# An antibody Fv against sporulation protein YqfC

The site on YqfC, a sporulation protein from Oscillospiraceae, is mostly β-strand, with nonpolar side chains interspersed among acidic ones and a lysine. A binder has to cover the greasy patches without burying charges unpaired. All structures and binding outcomes here come from computational prediction, and none has been measured.

Target sequence: MNRRRPAGKKAEKKPFRLLVDTQKLAQSAHLTDSRIEILGNTEAVVEGCKGVLEYDENVIVLNLGKMSVKFEGEDLSLKCMNDSDAVVEGVFVSIEYLR

Starting Fv: VH: EVKLEESGGGLVQPGGSMKLSCAASGFDFGVLPFDWVRQSPEKGLEWVAEIRGKSSNYAIHYAESVKGRFTVSRDDSKSSVYLQMNSLRAEDTGIYYCSGLDLDYWGQGTLVTVSA VL: QVVLTQSPGIMSASPGEKVTITCSASSSVGYMYWFQQKPGTSPKLWIYSTSNLMSGVPARFRGSGSGTSYSLTISRMEAEDAATYYCQQYYDNYYTFGGGTKLEIK

Backbone model:
Amino acid sequence: MNRRRPAGKKAEKKPFRLLVDTQKLAQSAHLTDSRIEILGNTEAVVEGCKGVLEYDENVIVLNLGKMSVKFEGEDLSLKCMNDSDAVVEGVFVSIEYLR
Amino acid sequence: EVKLEESGGGLVQPGGSMKLSCAASGFDFGVLPFDWVRQSPEKGLEWVAEIRGKSSNYAIHYAESVKGRFTVSRDDSKSSVYLQMNSLRAEDTGIYYCSGLDLDYWGQGTLVTVSA
Amino acid sequence: QVVLTQSPGIMSASPGEKVTITCSASSSVGYMYWFQQKPGTSPKLWIYSTSNLMSGVPARFRGSGSGTSYSLTISRMEAEDAATYYCQQYYDNYYTFGGGTKLEIK
Repeated sequence: MNRRRPAGKKAEKKPFRLLVDTQKLAQSAHLTDSRIEILGNTEAVVEGCKGVLEYDENVIVLNLGKMSVKFEGEDLSLKCMNDSDAVVEGVFVSIEYLR
Repeated sequence: EVKLEESGGGLVQPGGSMKLSCAASGFDFGVLPFDWVRQSPEKGLEWVAEIRGKSSNYAIHYAESVKGRFTVSRDDSKSSVYLQMNSLRAEDTGIYYCSGLDLDYWGQGTLVTVSA
Repeated sequence: QVVLTQSPGIMSASPGEKVTITCSASSSVGYMYWFQQKPGTSPKLWIYSTSNLMSGVPARFRGSGSGTSYSLTISRMEAEDAATYYCQQYYDNYYTFGGGTKLEIK
């Protein structure tokens, strides 16, 4: 079975709600400053990325320092734009900060 | 900083065997996918093999042209990826690149020459 | 497997000239990727997901297309753009590349 994004347009059948606010998380005394810019449900620009903890077409987990962010969805992929910035693409179902 | 470095290339006779190595440094390599891609003047760029990371149960895929002759593997404790090449043919001649994160990062390549 | 056919195989352009390189797929694909390669170096991912420029890629580059027809465009050729360009796609656990377009500066 093909585990990577197939030819054609992305599947957008699942409704979701993105409730991501890195400033709220950074306001705790234990969080490293980071920024996530979410464009619809298909693209997120992540600043302050220190590494990749999980990488799969349905789950990407990025290390932001003292915390991590988990993207769940379909056809997920990552492009590293520079040493600390990355772009996550795909069809997002959920985005969750992890301690 | 992510770096990939291939080694193990050289001259080999048709029917022979050779093992390539790719040393990786930077990200946590157990979760990342890696690929082998080769290049020749006659065929340009040609994907050879993929090995996925732990999250994908280390799934492996091969180009049809090498299936049954080549074996890709990884040793996450050594941050290394390998390509065992058997039953080599003249058309396997080329520069072999190790590539990471779905062809985002590339090493410098190692030359493999299959010639009588 | 999806076969990618690039056109032209080789071309020359004068500085400031618009350049268009095409990539035709044997069946519909969702996204096209483009690599730039200069002699003696490894390929560099240049354009990802059809139209997105990698960091450091000049804004004069543009990727476009859908289905079976994709293109890389340089709005105004610069000497540093002389290189070989490859299109690439991924489908059913299989990568394929186009045959390459060697772009030379006049």

Numbering is sequential along each chain. Binder residues are marked heavy-chain or light-chain, and all others belong to the target. Each round alters the reference, meaning the best design so far, and is compared with it.

## Round 1: heavy-chain R52L

Heavy-chain R52, in CDR-H2, sits near the like charge of target R4. Swapping it for leucine merits attention because predicted binding falls sharply. No reliable pose emerges, so removing the apparent repulsion does not help. The starting design remains the reference.

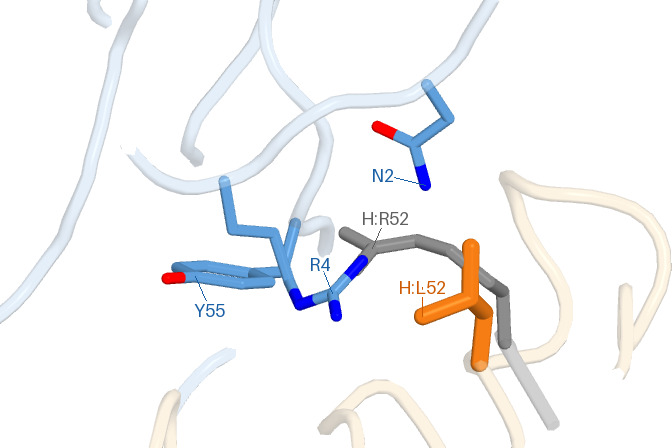
Heavy-chain R52L near target N2, R4 and Y55, with the old side chain gray, the new one orange and target residues blue. The close-ups each come from a single predicted structure, whose polar contacts are dashed; the text counts only contacts that most of the models share.

## Round 2: heavy-chain G30N/D102E

Heavy-chain G30 in CDR-H1 has no lasting target contact. Heavy-chain D102 in CDR-H3 rests against Y55, hydrogen-bonds to it, and makes a backbone hydrogen bond with K79. With both swapped, the predicted grip tightens, and this becomes the reference.

Heavy-chain E102 keeps those contacts and adds a salt bridge to R3, while heavy-chain N30 stays free. Light-chain Y90 also meets R3, though contacts with C80 and M81 lapse elsewhere. Glutamate's longer reach may help, but neither swap is tested alone.

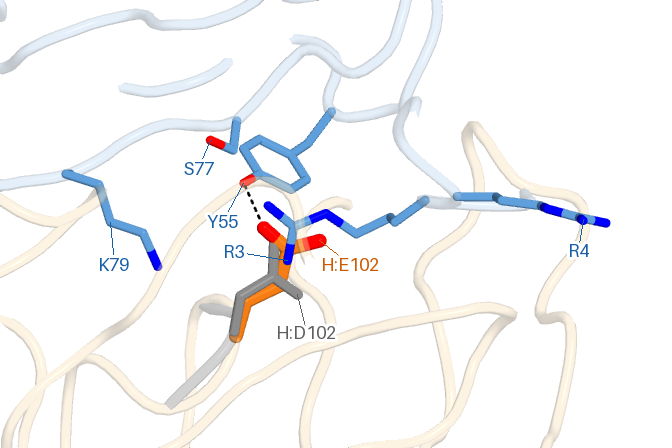
Heavy-chain D102E with target R3, R4, Y55, S77 and K79.

## Round 3: light-chain Y33Q

Light-chain Y33 in CDR-L1 only grazes R3, R5 and K79. The verdict on glutamine here is a predicted improvement, and it joins the reference. The new side chain just brushes K79, but light-chain Y48 and M54 now lie against M81. Losing the ring may let CDR-L2 settle closer.

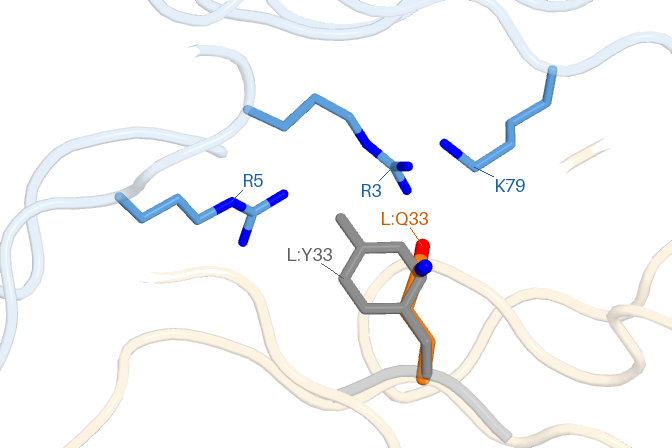
Light-chain Y33Q with target R3, R5 and K79.

## Round 4: heavy-chain L101P

Heavy-chain L101 in CDR-H3 nestles against Y55 and L78. Proline is instructive here because it severely impairs predicted binding, and it is dropped. The complex has no trustworthy pose. Proline likely gives up leucine's nonpolar reach and may also distort the loop.

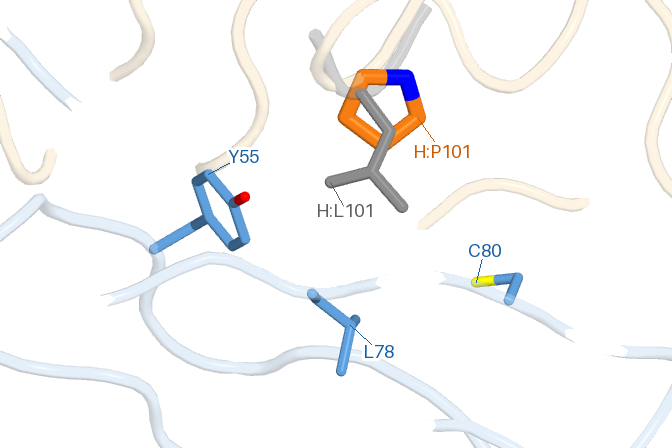
Heavy-chain L101P laid onto the earlier pose, with target Y55, L78 and C80.

## Round 5: light-chain Y48S

Light-chain Y48, a framework residue, lies across K79, M81 and E89. Changing it to serine loosens the modelled grip greatly, so the reference stands. The binder cannot be placed with confidence, probably because serine cannot cover the surface that the ring spans.

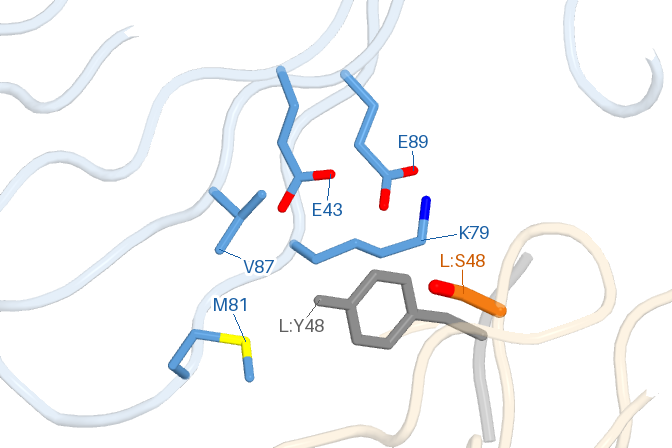
Light-chain Y48S with target E43, K79, M81, V87 and E89.

## Round 6: heavy-chain R52I

In the current reference, heavy-chain R52 only skims Y55. The isoleucine variant is predicted to be a much poorer binder and is set aside. As with leucine, no dependable pose forms. Such light contact does not explain either loss, though arginine may support the surrounding loops.

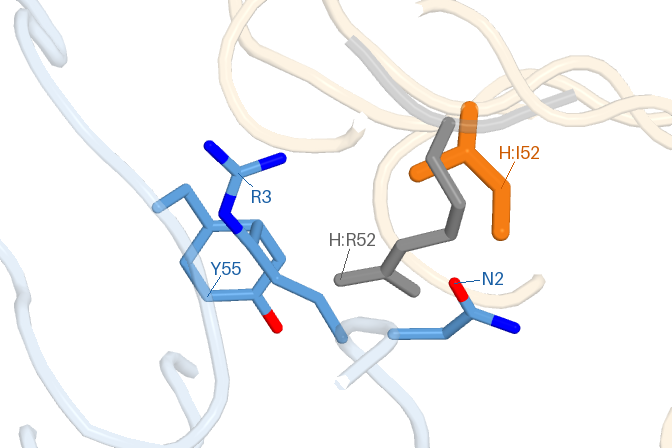
Heavy-chain R52I with target N2, R3 and Y55.

## Round 7: heavy-chain D28V/light-chain N93Y

Heavy-chain D28 in CDR-H1 touches G51 and V52 and hydrogen-bonds to the V52 backbone. Light-chain N93 in CDR-L3 has only glancing contact with M1. Together the swaps weaken predicted binding and are not kept.

Heavy-chain V28 hardly reaches V52, while light-chain Y93 leans on N2. Valine's side chain cannot hydrogen-bond, a plausible cost, although the pairing leaves the cause open.

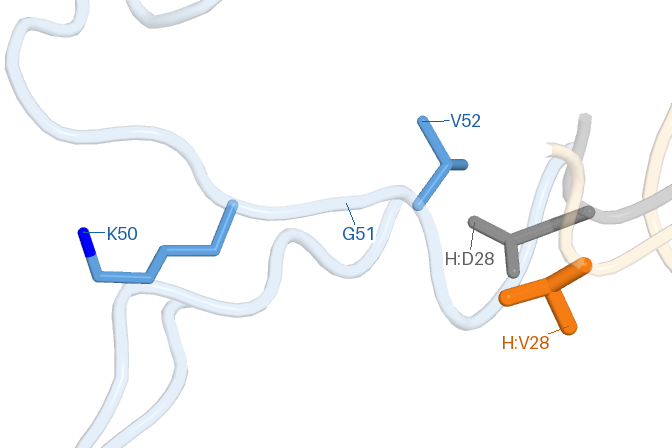
Heavy-chain D28V with target K50, G51 and V52.

## Round 8: heavy-chain S56R/light-chain Y91D

Heavy-chain S56 in CDR-H2 hydrogen-bonds to D56, and light-chain Y91 in CDR-L3 brushes A7. With these swaps the computed hold is far looser, and the reference is unchanged.

Heavy-chain R56 forms salt bridges with D56 and E57 and a hydrogen bond with N58, while light-chain D91 makes no consistent contact. Heavy-chain R52 also pairs with E57, but heavy-chain D28 loses G51 and V52. Exposed salt bridges may be poor compensation for that strand contact, though either swap could be responsible.

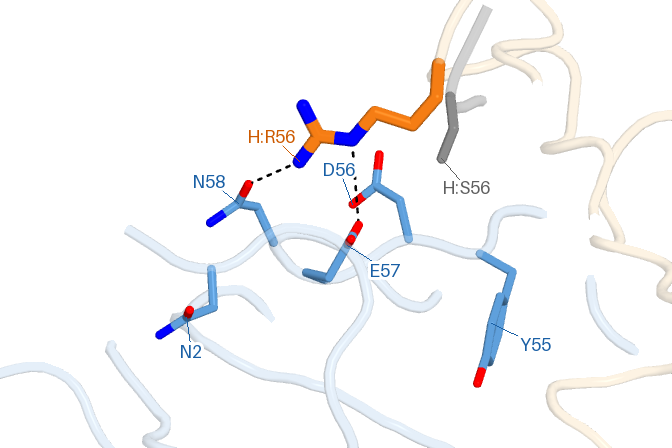
Heavy-chain S56R with target N2, Y55, D56, E57 and N58.

## Round 9: heavy-chain S55V/light-chain S55D

Heavy-chain S55 sits against Y55 and hydrogen-bonds to its backbone. Light-chain S55, in CDR-L2, touches M81. The predicted verdict on the pair is a heavily impaired binder, so both serines stay. No pose is well supported. Valine lacks the hydroxyl and aspartate puts charge beside methionine, and either could do the damage.

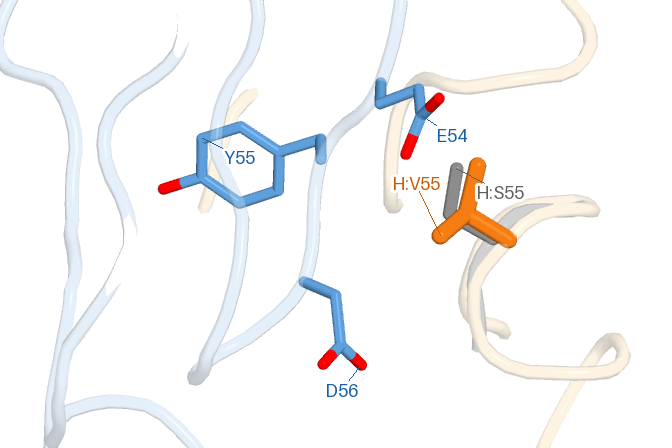
Heavy-chain S55V laid onto the earlier pose, with target E54, Y55 and D56.

## Round 10: light-chain S49Q

Light-chain S49 in CDR-L2 hydrogen-bonds to E89. Glutamine is worth noting because it cuts predicted binding steeply, and it is discarded. The binder's placement becomes uncertain. Although glutamine can donate a hydrogen bond, it may be too long for this spacing.

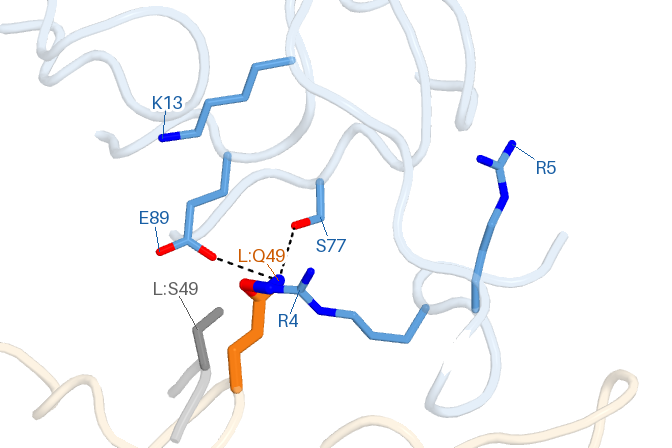
Light-chain S49Q with target R4, R5, K13, S77 and E89.

## Round 11: heavy-chain D28N/V31G

Heavy-chain D28 contacts G51 and V52, including the V52 backbone, and heavy-chain V31 lies along V52, L53 and E54. Altering both slackens the predicted grip drastically, so neither swap carries forward. No credible pose remains. Glycine removes the side chain covering this strand, a likely cost, but asparagine may contribute too.

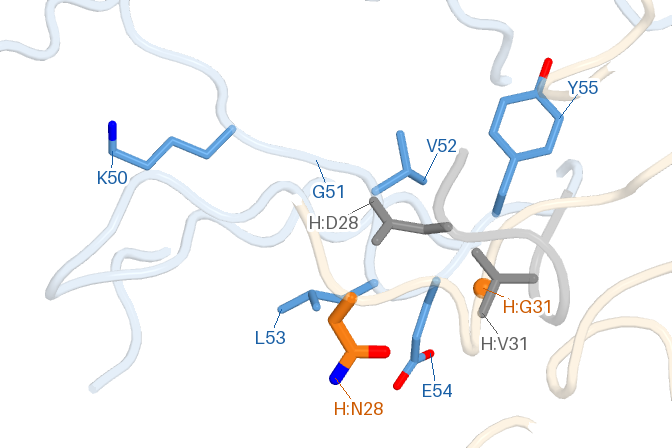
Heavy-chain D28N/V31G with target K50, G51, V52, L53, E54 and Y55.

## Round 12: light-chain Y48K

Light-chain Y48 still spans K79, M81 and E89. The lysine variant comes out as a far weaker binder in prediction, and tyrosine stays. Again the pose is unreliable. Lysine could in principle pair with E89, but it would also approach K79. Taken with the serine result, this suggests that the broad ring matters.

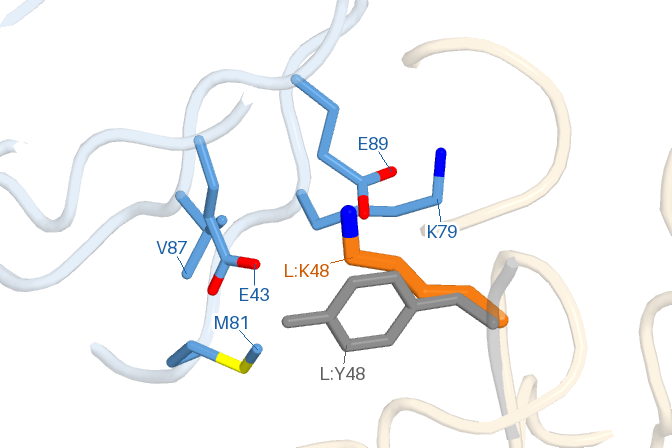
Light-chain Y48K laid onto the earlier pose, with target E43, K79, M81, V87 and E89.

## Round 13: light-chain N52G/Y90K

Light-chain N52 in CDR-L2 hydrogen-bonds to E89, and light-chain Y90 in CDR-L3 rests on R3 and R4. The pair deserves a look because it improves predicted binding, giving a new reference.

Neither new residue holds a lasting target contact, while heavy-chain S55 gains one with E54. The contacts do not readily explain the gain, but the old interactions appear dispensable.

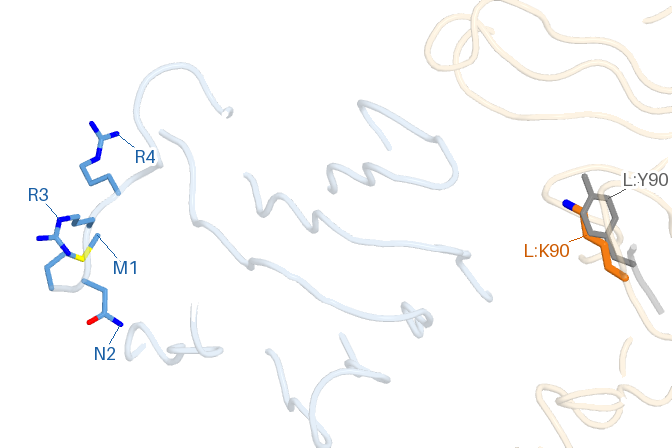
Light-chain Y90K with target M1, N2, R3 and R4.

## Round 14: light-chain S49D

Light-chain S49 retains its hydrogen bond to E89. Aspartate loosens the modelled grip and is not adopted. It forms a salt bridge with K10 but presses against E89 and sits near E43, both negative like itself. Heavy-chain D104 gains K79, while heavy-chain S55 loses E54. Repulsion probably outweighs the new bridge, and both replacements tried here suggest a need for a small, neutral donor.

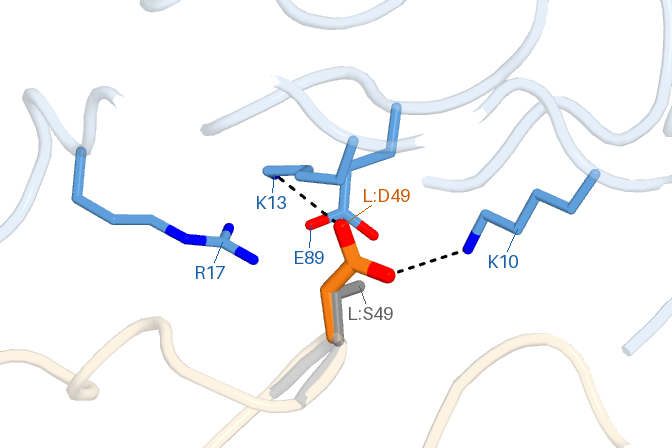
Light-chain S49D, the old binder laid onto the new pose, with target K10, K13, R17 and E89.

## Round 15: heavy-chain L101Q/E102Y

Heavy-chain L101 contacts Y55 and L78, and heavy-chain E102 now simply lies against Y55. The verdict on this variant is a large predicted loss, leaving the reference in place. It has no convincing pose. Glutamine, like proline, may fail to supply leucine's nonpolar fit, but the added tyrosine could also crowd Y55.

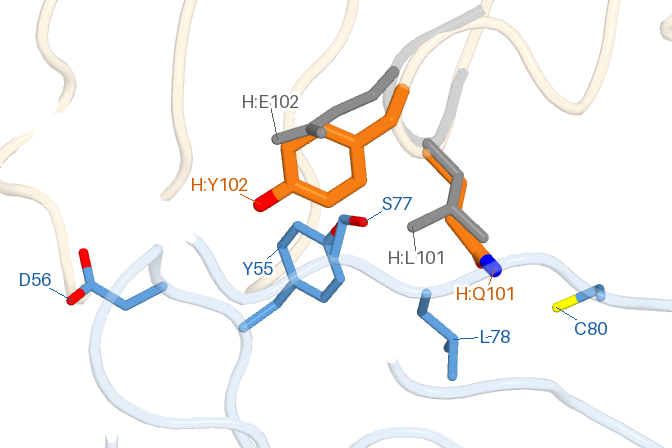
Heavy-chain L101Q/E102Y laid onto the earlier pose, with target Y55, D56, S77, L78 and C80.

## Round 16: heavy-chain V31L

Heavy-chain V31 runs along V52, L53 and E54. Leucine is informative because even this conservative swap greatly reduces predicted binding, and it is not kept. The pose shifts, the new side chain reaches only L53, and heavy-chain D28 and L32 both lose V52. Alongside the glycine variant, this suggests a fit specific to valine's size and shape.

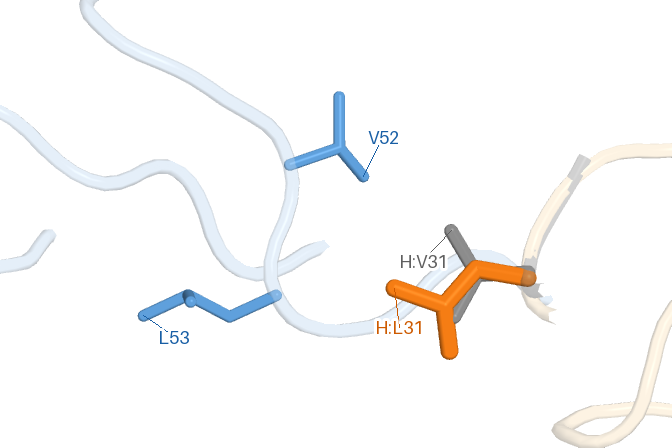
Heavy-chain V31L, the old binder laid onto the new pose, with target V52 and L53.

## The resulting design

The best design comes from round 13 and carries heavy-chain G30N/D102E and light-chain Y33Q/N52G/Y90K. It is predicted to bind far better than the start, with a confidently modelled interface.

Its sequence: VH: EVKLEESGGGLVQPGGSMKLSCAASGFDFNVLPFDWVRQSPEKGLEWVAEIRGKSSNYAIHYAESVKGRFTVSRDDSKSSVYLQMNSLRAEDTGIYYCSGLELDYWGQGTLVTVSA VL: QVVLTQSPGIMSASPGEKVTITCSASSSVGYMQWFQQKPGTSPKLWIYSTSGLMSGVPARFRGSGSGTSYSLTISRMEAEDAATYYCQQKYDNYYTFGGGTKLEIK

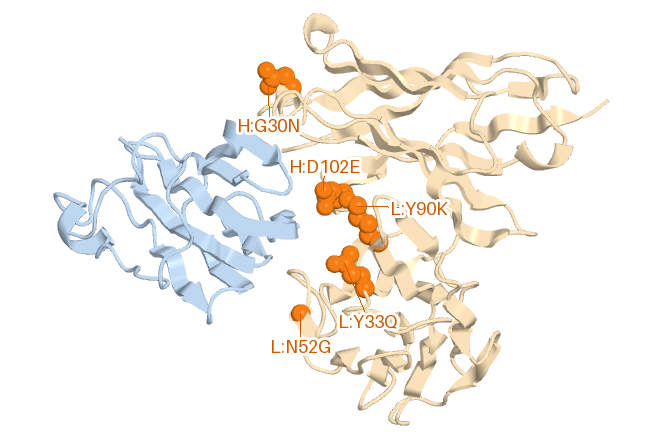
The whole final complex, with the target pale blue, the binder pale orange and side chains that differ from the start as orange spheres.

## What this target wants

Along target V52 to D56, the predictions favor compact nonpolar side chains flanked by short polar ones. Heavy-chain V31, L32 and P33 cover this strand, and heavy-chain L101 bridges Y55 and L78, with heavy-chain E102 also against Y55. Heavy-chain D28 and S55 hydrogen-bond to the backbone, and heavy-chain S56 to D56.

Around K79, M81 and E89, they favor an aromatic ring at light-chain 48 and a small hydroxyl at light-chain 49. Light-chain M54 and S55 meet M81, while heavy-chain D104 and Y105 hold C80.

They disfavor resizing heavy-chain V31, replacing heavy-chain R52 with an aliphatic residue, placing an acid beside E89, and trading strand contacts for exposed salt bridges. The room for change lies mostly at the margins, particularly in light-chain tyrosines facing the target's basic N-terminal stretch.